Q: What surface does this nanobody cover on its target, an ABM domain-containing protein from Alphaproteobacteria?

Target: MQPDDDRGPVLIEIEYRVEPARLAEFVSALRRFKSVRQRDGAIRWDVWEDVAEPGRVVETFVVESWVEHQRQHARVTRADQLDQETLHTFQLGGRPPVVRHLLRPS

Starting nanobody: QVQLQESGGGLVQPGGSLRLSCAASGSTSNIIQMGWYRQAPGKQRELVAAIFSSGKIYYADSVKGRFTISRDNAKNTVYLQMNSLKPEDTAVYYCTAMDFLEYYEYWGQGTQVTVSS

Computed backbone of the complex, before any changes:
Amino acid sequence: MQPDDDRGPVLIEIEYRVEPARLAEFVSALRRFKSVRQRDGAIRWDVWEDVAEPGRVVETFVVESWVEHQRQHARVTRADQLDQETLHTFQLGGRPPVVRHLLRPS
Amino acid sequence: QVQLQESGGGLVQPGGSLRLSCAASGSTSNIIQMGWYRQAPGKQRELVAAIFSSGKIYYADSVKGRFTISRDNAKNTVYLQMNSLKPEDTAVYYCTAMDFLEYYEYWGQGTQVTVSS
């Protein structure tokens, strides 16, 4: 389920599961992808490692307006798509990352 | 928004074959992956197979060698050819599509596959 178009801010939380031995390589690739997120409206971008589960990595960022964020997807290039597919190839078992869209409670 | 329409499920004997189809419609230009999950009664949903727009393919170990995923990119349609079916393959099979950026997932309604003598 996606937020309503006029909702914001939205916290986006993306959970990745990667081989611990490849974690540094993955985090580097994810940091290079930050600029794509920022062009797409992301602020407060960061990446986190789970202390208890090696290889569990969480990418977080905030978008202030869901509708503007969705409109900005039109700026995405073929190269951005390939970079994102590269991020996905680190995923164990071929599974997509788990994504949450979170709102501030009213 | 993306809508997914599944077809091809049914009842089949052990050792038989079925071919599932899933057509994506709507805002499909941003889809980076299509695939199939299944859920048997009382079990967790599991990824069966997935295909990226680049052609990269993943299979669950339990189906590798028996199932084949393919995609017609022009039609945004994914197929799952299921051969050498076993009773353990009995489940509801869900088509999925994932768009890029936030990896937002779209899900079909599911189609029942029953492998029984």

A: Its CDR2 lies over the target's helix at E85, H88 and T89 and the loop at G94. CDR3 reaches the target's H73, V76 and strand residues I14 and H101. Numbering is sequential along each chain, not an antibody scheme. All structures and binding effects here are predicted from modelled interfaces, not measured.

Q: What do the binder substitutions Y58A and F100L do?

A: The mutant is computed to be unfavorable. Y58 in CDR2 rests on target G94, and F100 in CDR3 on target V76 and Q84. Smaller side chains may lose that support, but the model cannot place this mutant reliably.

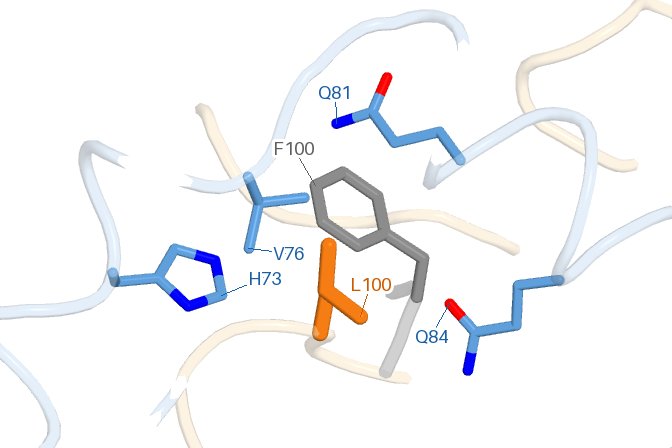
F100L near target H73, V76, Q81 and Q84, with the old side chain gray, the new orange and target residues blue. Each close-up shows one of several predicted models, with close polar atoms joined by dashes; the discussion ignores those that don't recur across predictions.

Q: And K56R with Y103W?

A: A predicted gain, making this the current lead. The binder shifts, and position 56 trades contact with target T89 for a hydrogen bond to the G94 backbone. Y103 lay against target I14; the larger tryptophan reaches I12, F61, V63 and H73, and its backbone bonds to H101. Filling this partly hydrophobic site plausibly helps, though either substitution could be responsible.

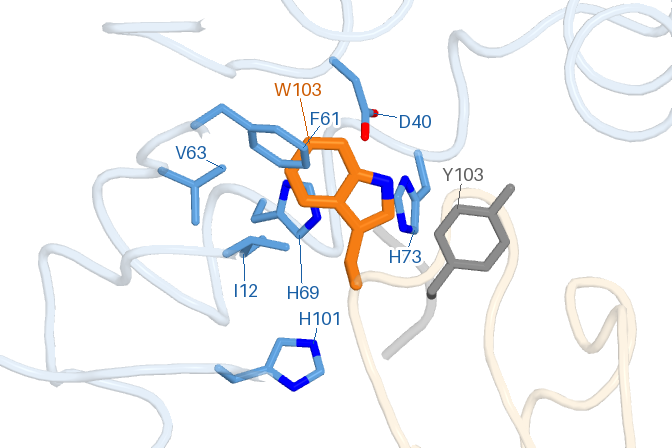
Y103W among target I12, F61, V63 and H73, with the old binder laid onto the new pose.

Q: What about I32L and M34T, in CDR1?

A: This mutant is more likely to bind, by the model, and becomes the current lead. L32 settles against target Q84 and H88, which isoleucine only grazes, perhaps because leucine branches farther from the backbone. Neither residue at 34 makes steady target contact.

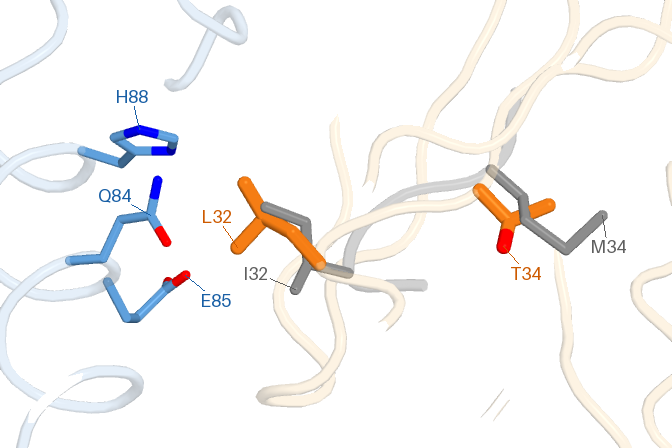
I32L and M34T, with target Q84, E85 and H88.

Q: F100L with E102L?

A: The pair is a predicted loss. L100 keeps target Q81 and adds V76. E102 in CDR3 forms a salt bridge with target R37 and hydrogen bonds with Q84 and H88. Leucine retains the packing on I14 and V99 but cannot make those polar bonds, the likely cost.

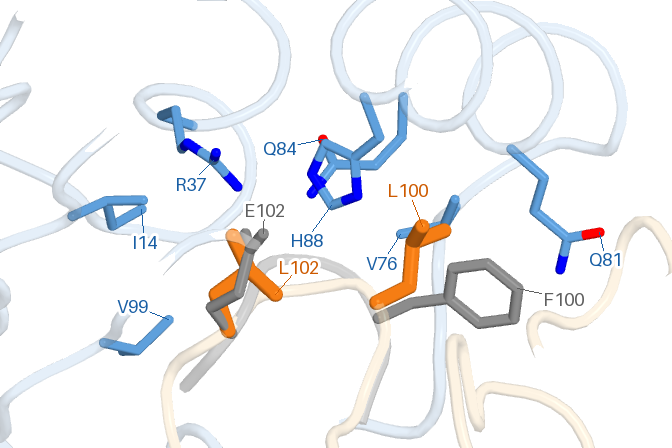
E102L and F100L near target R37, Q81, Q84 and H88.

Q: E102L with E105Q?

A: The model predicts a large loss. L102 leaves the glutamate's site for target H69, Q70 and H73, giving up the salt bridge. Binder position 105 goes from marginal contact to nothing steady.

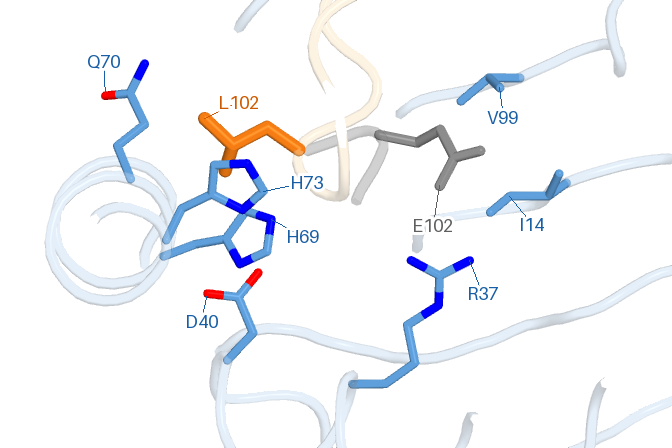
E102L with target I14, R37, H69, Q70 and H73.

Q: How do R56K and Y58V fare?

A: They are computed to be strongly unfavorable. In the current lead, R56 pairs with target E85 and bonds to the G94 backbone, while Y58 covers G94 through P96. Lysine offers fewer hydrogen bonds and valine less surface, though without a reliable pose that explanation is tentative.

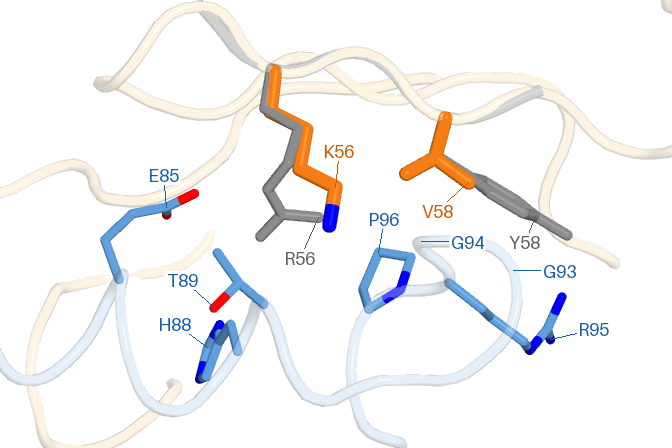
Y58V and R56K near target E85, G94, R95 and P96, with the mutant laid onto the earlier pose.

Q: Y58L with F100W?

A: Binding is much less likely, by the model. Leucine removes the flat ring from the target's G94 loop, and tryptophan adds bulk where F100 meets target Q81. No dependable pose emerges to show which matters.

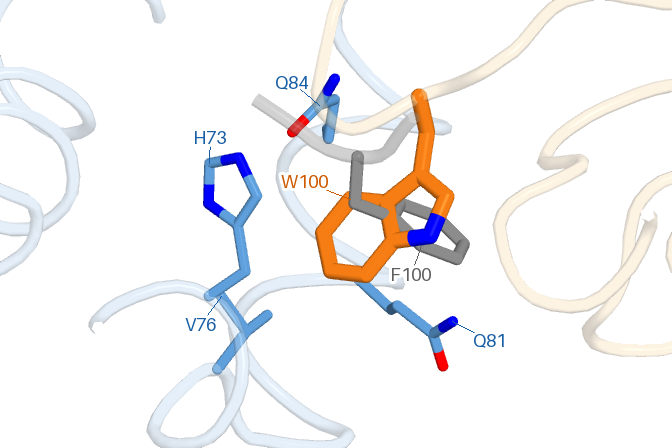
F100W near target H73, V76, Q81 and Q84.

Q: F100S with L101W?

A: That is a large predicted loss. Serine gives up packing on target Q81. L101 in CDR3 sits against target F33, V36, D40 and V76, with backbone bonds to R37 and Q84. Tryptophan gains H73 but loses F33 and those bonds, suggesting it is too bulky.

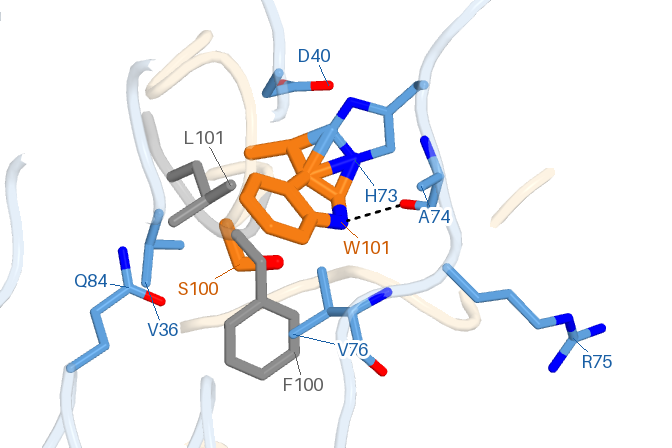
L101W and F100S near target V36, D40, H73, V76 and Q84.

Q: F100L with Y106F?

A: This mutant is computed to be favorable and becomes the current lead. L100 keeps target Q81, adds V76 and H73, and bonds to H73 through its backbone. Binder N30 gains a bond to the target's Q72 backbone. Position 106 has no steady contact before or after. Leucine may fit this loop better, but its effect evidently depends on context.

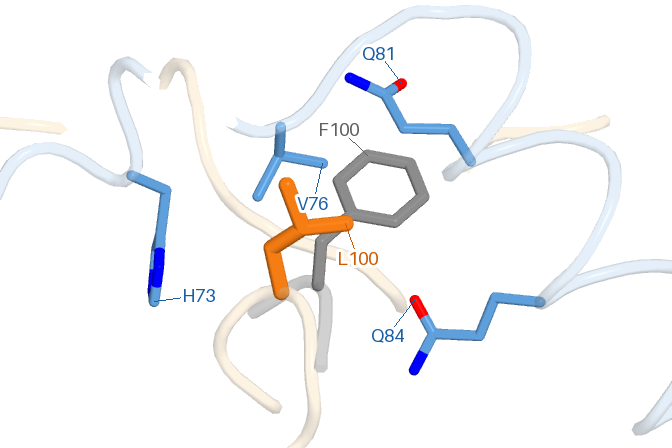
F100L with target H73, V76, Q81 and Q84.

Q: F52Y with E102L?

A: A large loss is predicted. The binder shifts, with CDR2 position 52 adding target H88 to its contact with P96. L102 touches target Q70 instead of bonding to R37, Q84 and H88, probably a poor exchange.

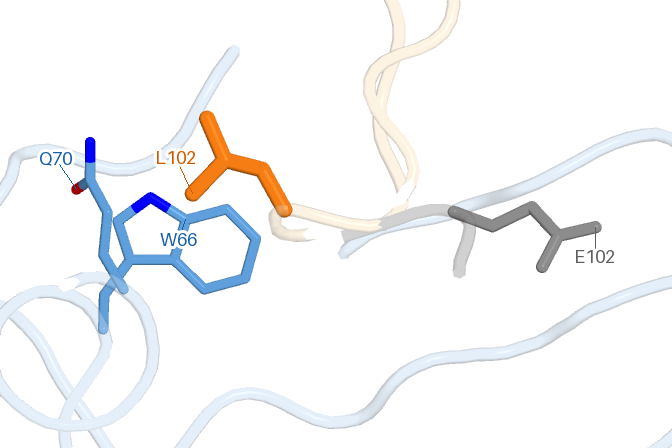
E102L near target W66 and Q70, with the old binder laid onto the new pose.

Q: M98L with E105Q?

A: The mutant is far less likely to bind, by the model. M98 in CDR3 lies against target V99 and H101, whereas the shorter, branched leucine only brushes V99. Position 105 grazes target H101 either way, so the contacts point more toward lost methionine packing.

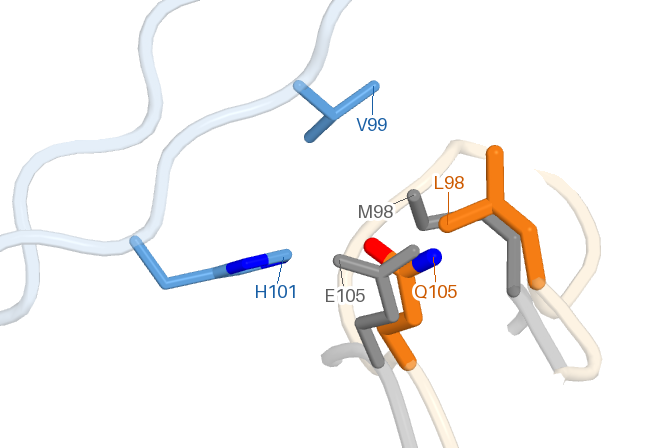
M98L and E105Q beside target V99 and H101.

Q: F52Y with E105Q?

A: Together they are computed to be very unfavorable. The binder adopts a different pose: Y52 leaves target P96 for E85 and H88, hydrogen bonding to H88, while Q105 meets P96. The added hydroxyl may encourage a poorer arrangement.

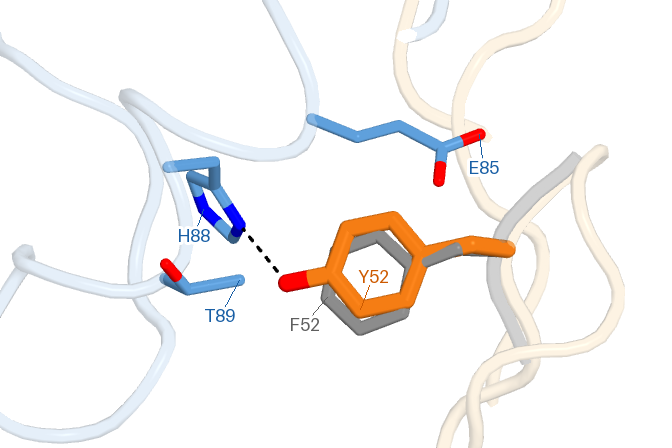
F52Y near target E85, H88 and T89, with the old binder laid onto the new pose.

Q: Y104D with E105Q?

A: These bring a steep predicted loss. Y104 in CDR3 only skims target E68 and H101; aspartate bonds to target Q2, and Q105 meets P96. The pose shifts, taking binder Q33 and L47 off P96. The original pair's faint contacts do not explain so large an effect.

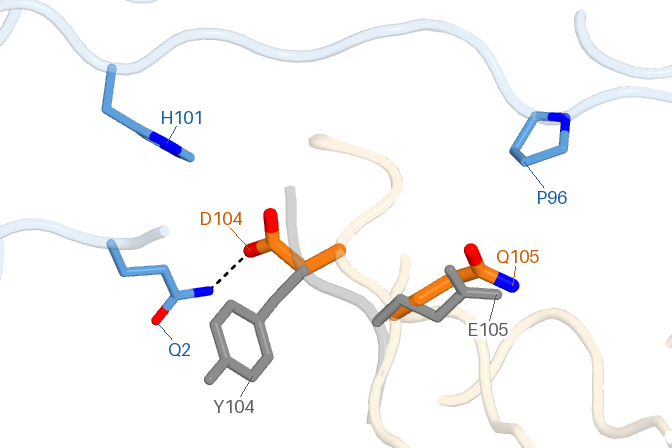
Y104D and E105Q with target Q2, P96 and H101, the old binder laid onto the new pose.

Q: F52Y with M98L?

A: The model makes binding much less likely. The original residues rest on target P96, V99 and H101. Altering both may unsettle that stretch, but the mutant's placement is too uncertain to tell.

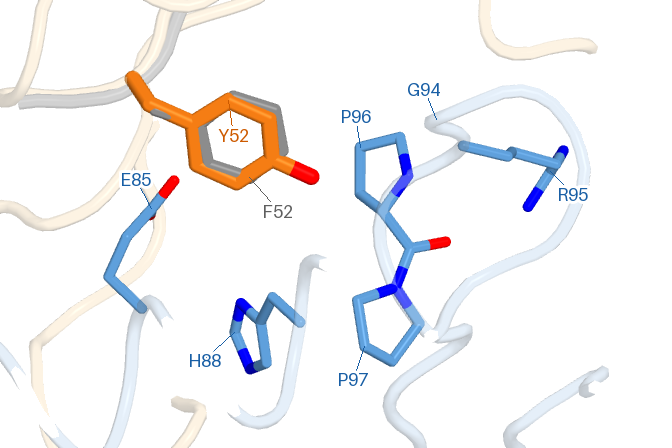
F52Y near target E85, H88 and P96, with the mutant laid onto the earlier pose.

Q: M98L with E102L?

A: This is a major predicted loss. L98 keeps target V99 but loses H101. L102 stays beside target I14, Q84, H88 and V99 without the polar bonds, suggesting that occupying the site is not enough.

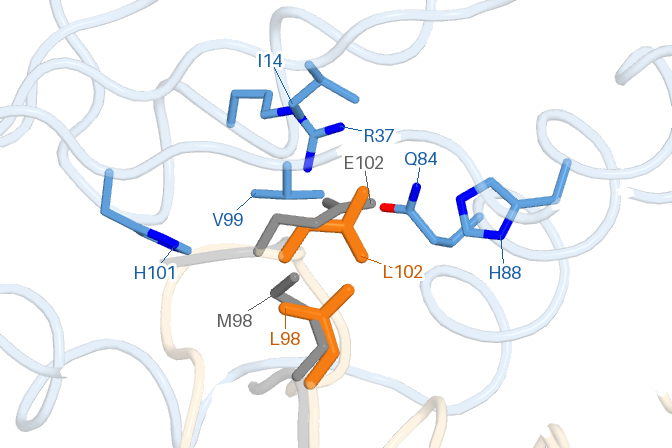
E102L and M98L among target I14, R37, H88, V99 and H101.

Q: F52Y with D99L?

A: The pair is computed to be highly unfavorable. D99 in CDR3 hydrogen bonds to target H73; leucine cannot, and merely brushes Q84. The pose shifts, and Y52 again leaves target P96 to bond with H88. Either change could be costly.

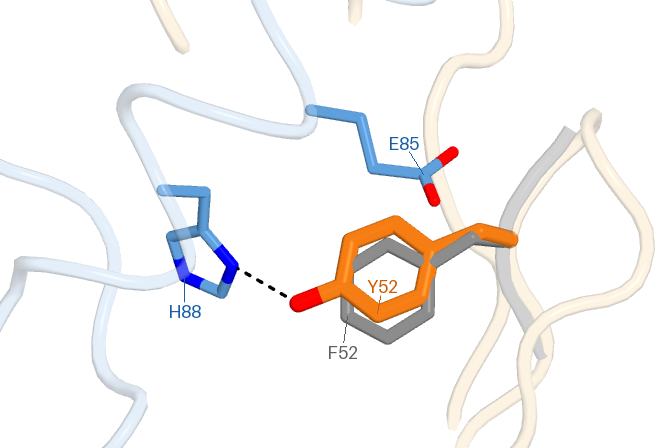
F52Y beside target E85 and H88, with the old binder laid onto the new pose.

Q: What do E102L and E105Q do now that the current lead carries L100 and F106?

A: Again the predicted loss is large. L102 abandons the target's R37 site for H69, and Q105 has no steady partner. As the pose shifts, binder R56 also loses its salt bridge to target E85.

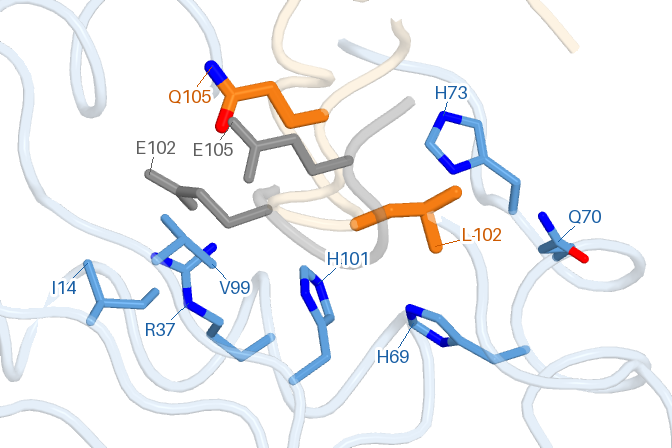
E102L and E105Q with target R37, H69, V99 and H101.

Q: F52Y with Y58L?

A: By the model, this mutant is far less likely to bind. In a shifted pose, Y52 moves from target P96 to E85 and H88, and L58 keeps none of the tyrosine's steady contacts. Both let go of the target's G94 to P96 loop, which may explain the result.

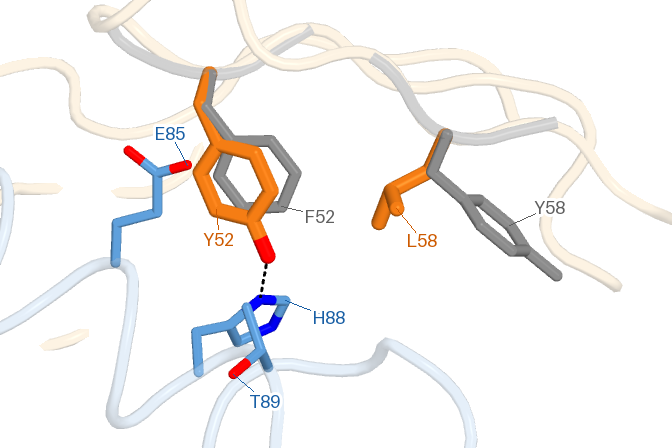
F52Y and Y58L near target E85, H88 and T89, with the old binder laid onto the new pose.

Q: Which design comes out best?

A: The one carrying I32L, M34T, K56R, F100L, Y103W and Y106F. It is a large predicted gain over the start, with moderate confidence in its interface.

Final nanobody: QVQLQESGGGLVQPGGSLRLSCAASGSTSNILQTGWYRQAPGKQRELVAAIFSSGRIYYADSVKGRFTISRDNAKNTVYLQMNSLKPEDTAVYYCTAMDLLEWYEFWGQGTQVTVSS

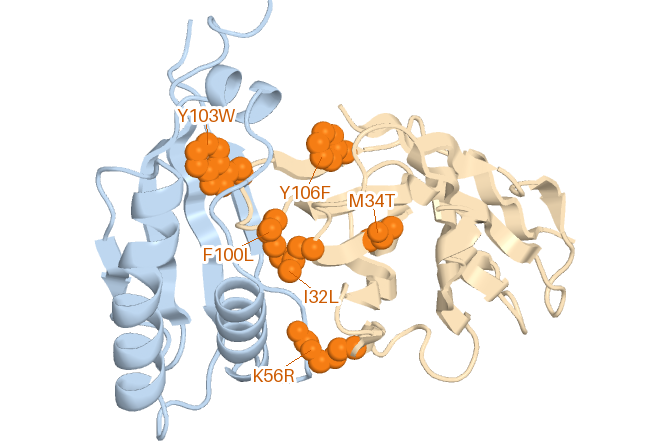
The whole final complex, with the target pale blue, the binder pale orange and side chains that differ from the start as orange spheres.

Q: What does this target want from a binder?

A: The predictions favor a CDR3 that combines hydrophobic packing with well-placed polar groups. It has tryptophan at 103 against target I12 and V63, leucines at 100 and 101 around target V76, and methionine at 98 on target V99 and H101. Glutamate at 102 pairs with target R37, Q84 and H88, and aspartate at 99 with target H73.

In CDR2, they favor phenylalanine at 52 and tyrosine at 58 over the target loop around P96, with arginine at 56 linking target E85 and G94. In CDR1, leucine at 32 meets target Q84.

They consistently disfavor mutants with leucine at 102 or 98, tyrosine at 52, a small or aliphatic residue at 58, or glutamine at 105, though the contacts say little about that last position. Tryptophan at 100 or 101 also accompanies large predicted losses. Because every substitution comes paired with another, these preferences are inferences, firmest where they recur with different partners.